Antibody substitutions against a bacterial RNA-binding S4 domain-containing protein

Our target is a bacterial RNA-binding S4 domain-containing protein: MQFKLDGEEFITLQSLLKVAGLSDTGGGAKVAITGGEVKVDGEVELRRGKKIRAGQKVSFAGEEIEVLA

Our starting antibody Fv is numbered sequentially along its heavy (H:) and light (L:) chains, and unprefixed residues belong to the target: VH: EVQLVESGAEVKKPGSSVKVSCKASGGSFRFSVFSWVRQAPGQGLEWMGGIAPLFGEINYAQKFQGRVTITADRSTSTVYMELSGLRSEDTAVYYCARSSLNIEDNDKALWGRGTLVTVSS VL: QSVLTQPPSASGTPGQRVTISCSGSSSNMGGYDVYWYQQLPGTAPKLLIYRGDKRPSGVPDRFSGSKSGTSASLAISGLRSEDEADYYCATADYDDADEVFGGGTKLTVL

The predicted pose of the binder on its target:
């Protein structure tokens, strides 16, 4: 699946999981990230405020989000 | 830099409605969260509801459910709060507040100056 | 009624350290971030602390926050007369457009 930044520089990892439908709530996304369940560009990311930019890929629960400009 | 401009003070009769506007300039409207918070004279802050345009998410405090409507106009970067069935206890300053969905930018949370709504017969 | 509980008042003398508590529950602090606001008389609230312990630019480092479990605390060291104000804790999950406020604490500087 894809998310377009549409002129924004970045989106935080927490908000990305919610907007992509991989978490129903921001709090659920926070728990998943801090629990080590989320990868950014293949590496586990523990920071829910991690800035995700165009060209990066995020994986969680068997799904992948590609972030586009 | 984000700026919030709220509509001017209003005097309303009991039973009527008021619609307060909050125009945001600067920053990302899409990644904003707007809150409406009121403060009656000598009282604390009372959250009424909020809106997150990115998700189309609107949430209302239970106390105001059925009387308050919050809307956003993306083309003018303006958020509205309408409160119906006004009573004297609704006399308060009504604040809009803006925060960012991007939690690393939460340090830029900003409150408007407030709009005084006076309900008197 | 889901509320955050603050003492209604606090006081100190210039130079002292004062703490203001904020107690909640798992339902209004679990998954939510903690914020502190200062409201000087006759003005709109101003952000002092975000996400539990972080200060915005322009807020002096004598203001500090902490969170443990379902409680949060604001500390003001080196108390000054201009710190006389109302202080509110809040918790928010902005992705859900949801927020809870404490009842506020009136700080008097003696």
């Amino acid at each position: 699946m894809q998310f377009k930044l549409d002129g924004e520089e970045f989106i935080t990892l927490q908000s990305l999981l919610k907007v992509a439908g991989l978490s129903d709530t921001g709090g659920g996304a926070k728990v998943a990230i801090t629990g080590g369940e989320v990868k950014v560009d293949g590496e586990v990311e523990l920071r829910r405020g991690k800035k995700i930019r165009a060209g990066q890929k995020v994986s969680f629960a068997g799904e992948e989000i590609e972030v586009l400009a | 830099e984000v700026q919030l401009v709220e509509s001017g003070a209003e005097v309303k009769k009991p039973g009527s409605s008021v619609k307060v506007s909050c125009k945001a300039s600067g920053g990302s409207f899409r990644f904003s969260v707007f809150s409406w918070v009121r403060q009656a004279p000598g009282q604390g802050l009372e959250w009424m509801g909020g809106i997150a345009p990115l998700f189309g998410e609107i949430n209302y405090a239970q106390k105001f459910q059925g009387r308050v409507t919050i809307t956003a106009d993306r083309s003018t970067s303006t958020v509205y709060m309408e409160l119906s069935g006004l009573r004297s206890e609704d006399t308060a300053v009504y604040y809009c507040a803006r925060s960012s969905l991007n939690i690393e930018d939460n340090d830029k949370a900003l409150w408007g100056r407030g709009t005084l709504v006076t309900v008197s017969s | 009624q889901s509320v955050l509980t603050q003492p209604p008042s606090a006081s100190g003398t210039p130079g002292q350290r004062v703490t203001i508590s904020c107690s909640g529950s798992s339902s209004n602090m679990g998954g939510y971030d903690v914020y502190w606001y200062q409201q000087l008389p006759g003005t709109a609230p101003k952000l002092l602390i975000y996400r539990g312990d972080k200060r915005p630019s322009g807020v002096p480092d004598r203001f500090s926050g902490s969170k443990s479990g379902t409680s949060a605390s604001l500390a003001i060291s080196g108390l000054r007369s201009e710190d006389e104000a109302d202080y509110y804790c809040a918790t928010a999950d902005y992705d859900d457009a949801d927020e809870v406020f404490g009842g506020g604490t009136k700080l008097t500087v003696l």

Every structure and binding effect here is a computational prediction, not a laboratory measurement.

Variant 1. With L:Asp95Tyr, predicted association with the target seems to hold. In CDR-L3, the aspartate hydrogen-bonds to the target's helical Gln14 and Ser15. Tyrosine rests against both instead and keeps the backbone hydrogen bond to Lys18, while H:Ile103 loses touch with Arg48 and Gly49. Those polar side-chain bonds look replaceable. The starting design remains the template, our best design so far.

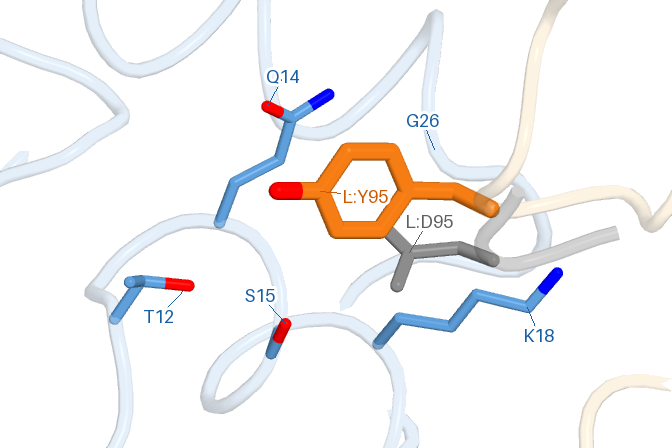
L:Asp95Tyr beside Gln14, Ser15, Lys18 and Gly26, with the old side chain gray, the new one orange and target residues blue. Only one of the repeated predictions is pictured each time, with dashes for its possible hydrogen bonds; only those that persist from model to model count as bonds in the text.

Variant 2. Next is L:Gly52Ala, which is predicted to outperform the template. Neither residue at this CDR-L2 position makes a lasting contact with the target, so contacts don't explain the gain. Alanine may restrain the loop, since it allows fewer backbone conformations than glycine. This becomes our template.

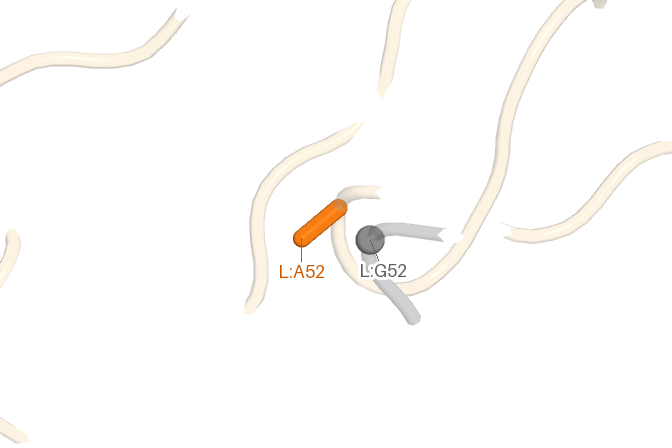
L:Gly52Ala, with no target residue near enough to draw.

Variant 3. If you make H:Asn102Leu/L:Asp96Ser, predicted binding drops sharply. In the template, H:Asn102 of CDR-H3 lies against Phe10 and Thr12 in a target loop. L:Asp96 of CDR-L3 forms a salt bridge with Lys18, touches Thr25 and hydrogen-bonds to the Gly26 backbone. The variant cannot be placed reliably on the target. Losing that charge pair is a plausible cause, but either substitution could be responsible, and we keep neither.

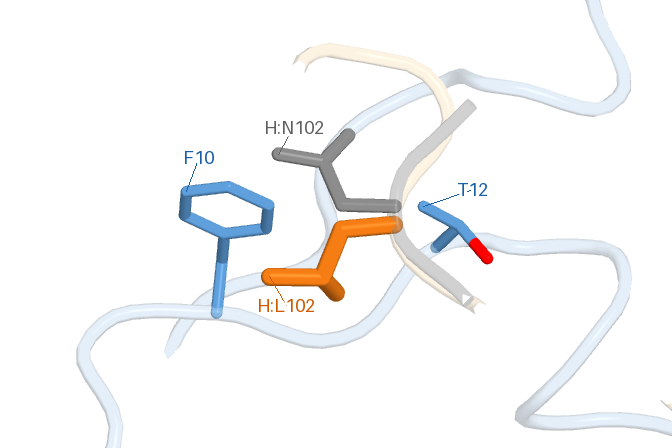
H:Asn102Leu near Phe10 and Thr12, with the variant laid onto the earlier pose.

Variant 4. The computed affinity of H:Phe31Ile/H:Asn102Ala is far lower than the template's. H:Phe31 in CDR-H1 sits against Glu8 and Ile11, so both substitutions shrink side chains that meet the same target loop. No dependable binding mode emerges. We can suspect lost surface contact without knowing which position matters more, and we drop the pair.

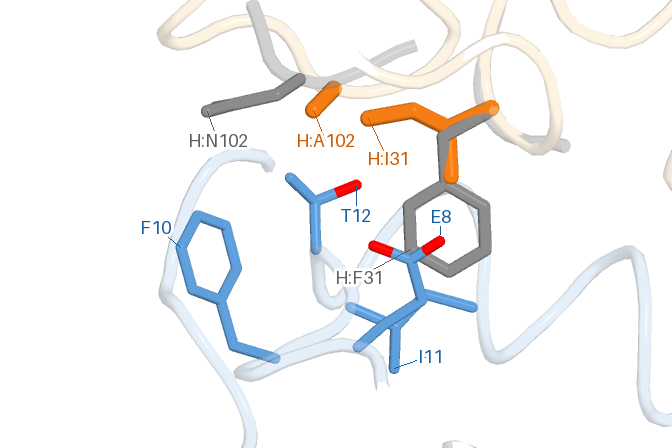
H:Phe31Ile/H:Asn102Ala near Glu8, Phe10, Ile11 and Thr12, overlaid on the earlier pose.

Variant 5. If H:Glu104Asp is made, predicted binding is comparable. Neither acid holds a steady contact from this CDR-H3 position. Elsewhere, H:Arg30 gains a salt bridge to Asp6 and joins H:Phe31 against Phe3, while CDR-H3 loses contacts with Thr12, Arg48 and Gly49. These shifts may cancel out. The template stays.

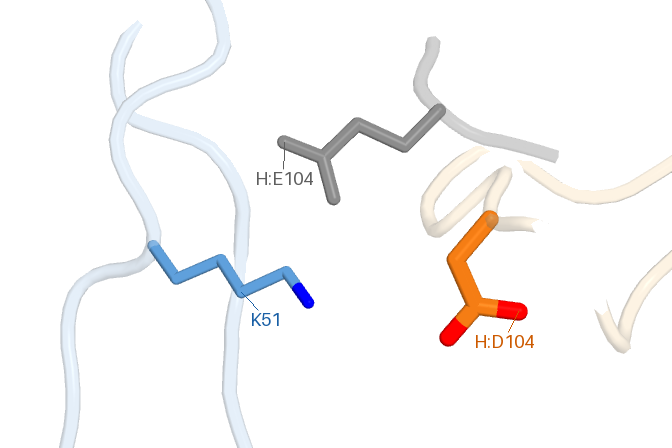
H:Glu104Asp near Lys51.

Variant 6. The predicted effect of H:Phe31Tyr on affinity is detrimental. Tyrosine keeps the contacts with Glu8 and Ile11 and even adds a hydrogen bond to the Phe10 backbone. Perhaps that bond does not repay the cost of taking a hydroxyl out of water. We keep phenylalanine.

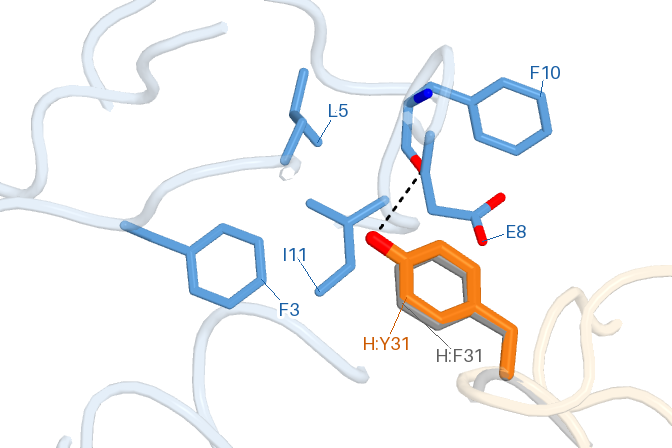
H:Phe31Tyr among Phe3, Leu5, Glu8, Phe10 and Ile11.

Variant 7. With H:Phe55Lys, the modelled association deteriorates. This CDR-H2 ring covers Ser15, Lys18 and Val19 on a target helix. Lysine retains only Val19, touching it and hydrogen-bonding to its backbone. Despite new contacts from CDR-H1 and CDR-H3, trading a broad nonpolar face for a positive charge near Lys18 appears costly. The ring stays.

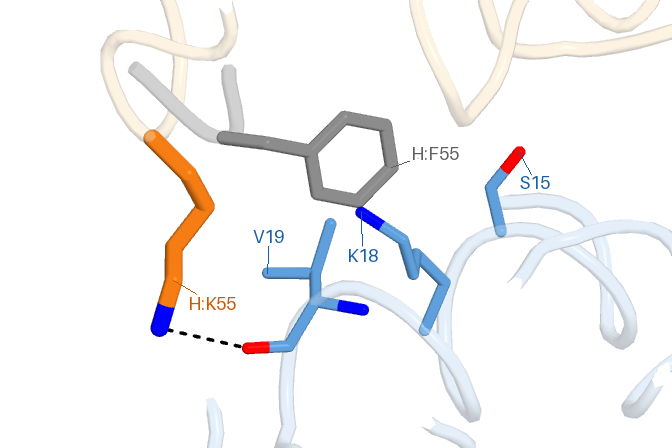
H:Phe55Lys beside Ser15, Lys18 and Val19.

Variant 8. Now take H:Arg30Tyr, predicted to underperform the template by a wide margin. From CDR-H1, the arginine hydrogen-bonds to the backbone of Leu5. With tyrosine, the binding arrangement is uncertain. A long, flexible, positive donor probably suits this spot, near acidic Asp6 and Glu8, better than a rigid ring. We retain arginine.

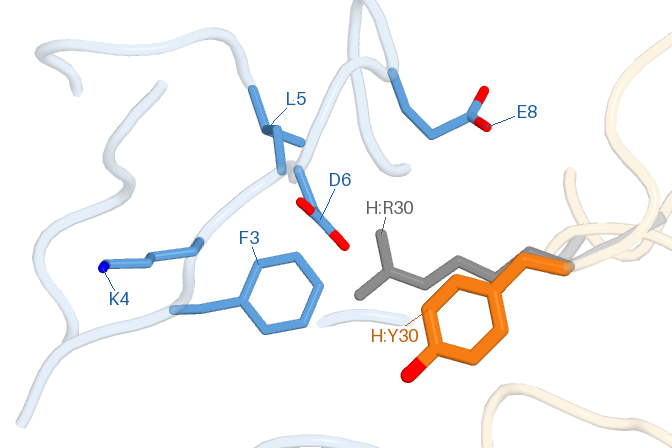
H:Arg30Tyr near Phe3, Lys4, Leu5, Asp6 and Glu8.

Variant 9. Make H:Phe31Met, and computed binding goes down. Methionine still meets Glu8 and Ile11, so the contact partners alone don't explain the loss. Taken with the tyrosine result, it suggests a preference for a flat, rigid, wholly nonpolar ring. The template is unchanged.

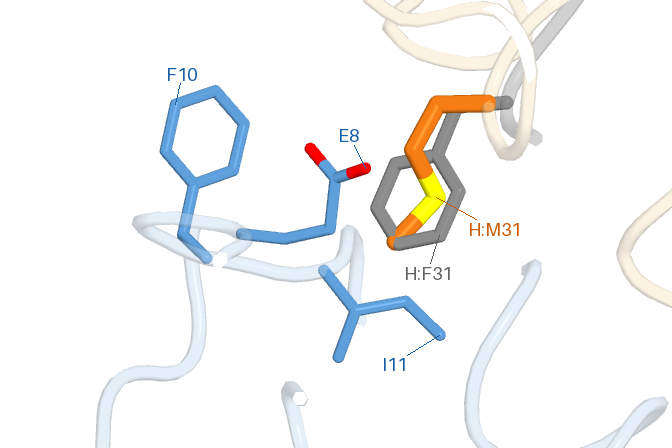
H:Phe31Met beside Glu8, Phe10 and Ile11.

Variant 10. For H:Ser28Asp, predicted affinity is much lower. This CDR-H1 serine hydrogen-bonds to Glu8, and the variant has no trustworthy placement on the target. Aspartate would replace a donor with a negative charge facing another negative charge, so repulsion is a likely explanation. Serine stays.

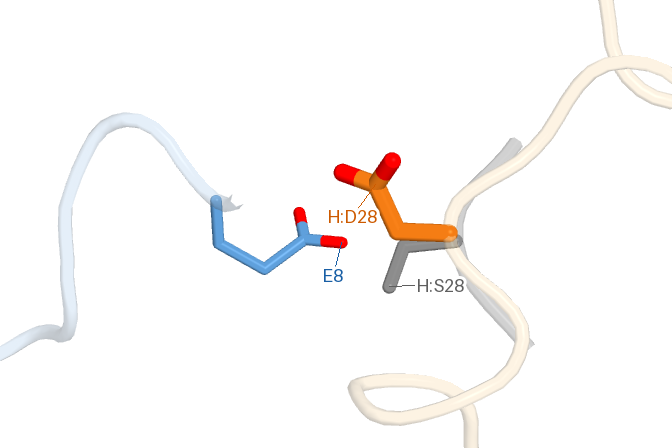
H:Ser28Asp near Glu8.

Variant 11. With H:Ile103Met, binding is expected to be better. In CDR-H3, methionine keeps isoleucine's contacts with Arg48 and Gly49 and also reaches Gln14, plausibly because it is longer and unbranched. The light chain adjusts too. L:Gly31 gains a backbone hydrogen bond to Lys30 as L:Asp33 loses its salt bridge there, and L:Arg51 is no longer close to the like-charged Arg48. We carry methionine forward.

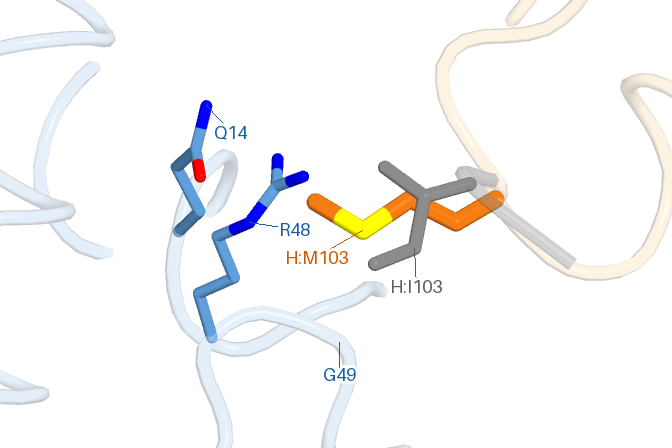
H:Ile103Met beside Gln14, Arg48 and Gly49.

Variant 12. The computed effect of H:Leu101Thr/L:Asp95Gln is unfavorable. In CDR-H3, leucine only grazes Thr12 and Ser15, whereas threonine makes a backbone hydrogen bond to Ser15. Glutamine reproduces the aspartate's contacts. Elsewhere some contacts appear, but the salt bridge from H:Glu104 to Lys51 and the bond from L:Gly31 to Lys30 vanish. Those losses may matter, though we cannot assign them to either substitution. Both are set aside.

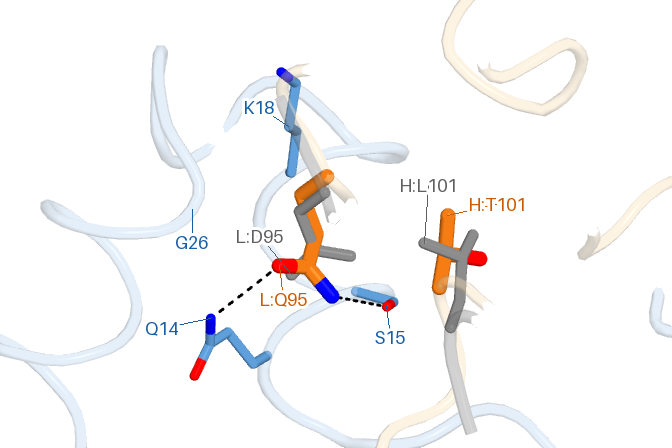
H:Leu101Thr/L:Asp95Gln, with Gln14, Ser15, Lys18 and Gly26 drawn.

Variant 13. With H:Ser28Thr/L:Asp95Ser, predicted association weakens. Threonine preserves the hydrogen bond to Glu8 and adds some surface contact. Serine at L:95 keeps the backbone bond to Lys18 but gives up Gln14, Ser15 and Gly26. It may be too small for the site, although the pairing prevents us from isolating that. Neither goes forward.

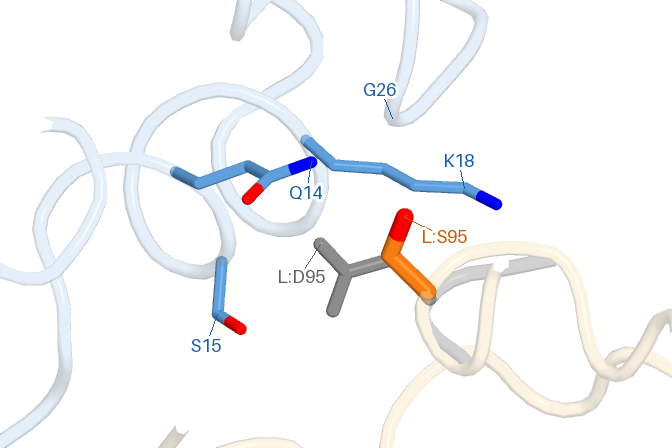
L:Asp95Ser near Gln14, Ser15, Lys18 and Gly26.

Variant 14. Consider H:Phe55Lys/L:Asp33Asn, which is predicted to fall far behind the template. Besides removing the ring from the target helix, it neutralizes the CDR-L1 aspartate that pairs with Arg48, and no convincing complex results. The lysine was already unfavorable alone. Losing the salt bridge may compound that, though the template has changed since. We discard both.

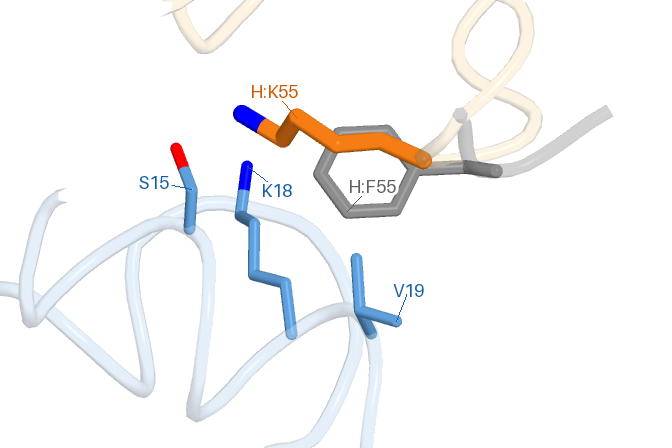
H:Phe55Lys near Ser15, Lys18 and Val19.

Variant 15. If you make L:Asp95Ile, predicted binding goes up. Isoleucine gives up the hydrogen bonds to Gln14 and Ser15 but nestles against both, along with Lys18 and Gly26, and keeps the backbone bond to Lys18. H:Met103 loses Gly49. Since tyrosine only broke even, on an earlier template, a compact nonpolar shape probably fits better than sheer bulk. This is the new template.

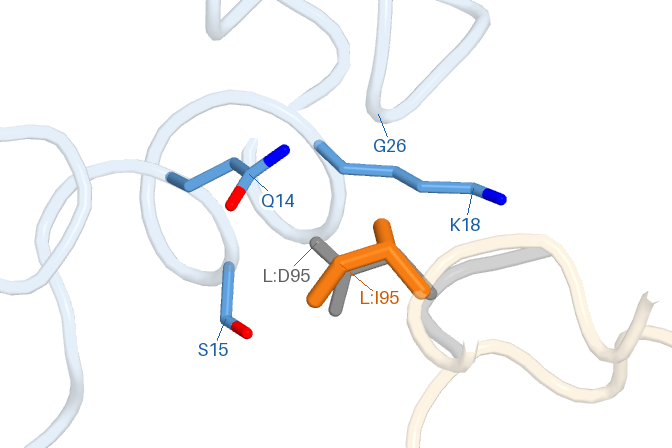
L:Asp95Ile among Gln14, Ser15, Lys18 and Gly26.

Variant 16. For H:Asn102Asp/L:Asp93Pro, computed affinity is higher. The new aspartate stays against Phe10 and adds a salt bridge to Lys51. In CDR-L3, proline loses a glancing contact with Gly27, but neighboring L:Tyr94 now meets Gly27 and Lys30 and hydrogen-bonds to the latter. L:Ile95 loses its backbone bond to Lys18. The added charge pair, a reshaped loop or both could explain the gain, and we keep both substitutions.

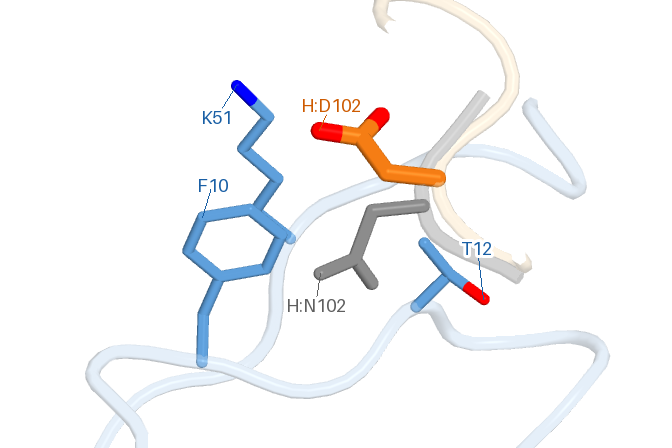
H:Asn102Asp near Phe10, Thr12 and Lys51.

Variant 17. If H:Ala109Met/L:Asp98Arg is made, predicted binding is likely to be better. These positions, in CDR-H3 and CDR-L3, make no steady target contact before or after. H:Glu104 settles against Lys51, while H:Asp102 loses its salt bridge to that lysine. The contacts offer no clear explanation, and the effect may be indirect. We adopt the pair.

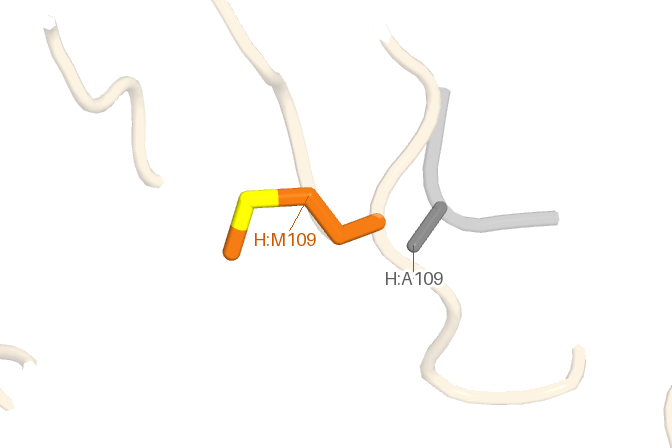
H:Ala109Met, with no target residue close enough to show.

That variant is our best overall, with a confidently modelled interface and far better predicted binding than the start. It carries H:Asn102Asp/H:Ile103Met/H:Ala109Met and L:Gly52Ala/L:Asp93Pro/L:Asp95Ile/L:Asp98Arg.

Here is its sequence: VH: EVQLVESGAEVKKPGSSVKVSCKASGGSFRFSVFSWVRQAPGQGLEWMGGIAPLFGEINYAQKFQGRVTITADRSTSTVYMELSGLRSEDTAVYYCARSSLDMEDNDKMLWGRGTLVTVSS VL: QSVLTQPPSASGTPGQRVTISCSGSSSNMGGYDVYWYQQLPGTAPKLLIYRADKRPSGVPDRFSGSKSGTSASLAISGLRSEDEADYYCATAPYIDAREVFGGGTKLTVL

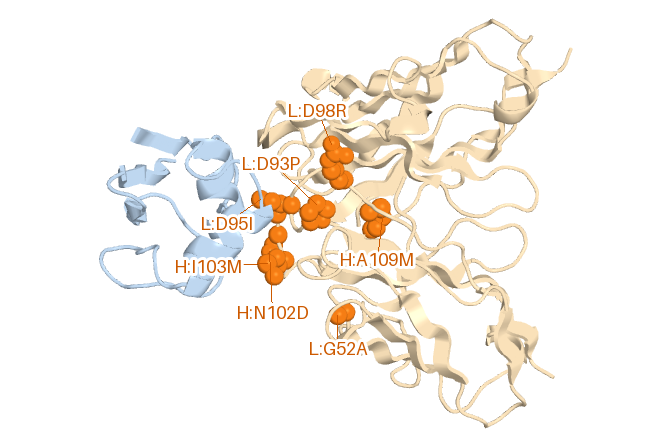
The final complex, with the target pale blue, the binder pale orange and side chains that differ from the start as orange spheres.

So what does this target want? Along its stretch from Phe3 to Ile11, the predictions favor a small neutral donor at H:28 for Glu8, arginine at H:30 for the Lys4 and Leu5 backbone, and phenylalanine at H:31 against Glu8 and Ile11. On the helix from Gln14 to Val19, they favor nonpolar cover, with phenylalanine at H:55 and isoleucine at L:95, supported in the model by H:Leu54. Near Arg48, they favor a flexible methionine at H:103.

The best model also meets the target's positive charges with acids: H:Glu57 and L:Asp96 at Lys18, L:Asp33 at Arg48 and H:Glu104 at Lys51. H:Asp102 lies against Phe10, and L:Tyr94 engages Lys30, though the individual worth of these contacts is not established. Positions without direct contact, such as L:52, can help too.

The predictions disfavor an acid facing Glu8, lysine at H:55, tyrosine at H:30, and tyrosine or methionine at H:31. Paired substitutions also urge caution about making H:102 nonpolar, shrinking L:95, or removing the acids at L:33 and L:96. An extra hydrogen bond does not by itself mean better predicted binding here, and the fit of the side chain seems to matter more.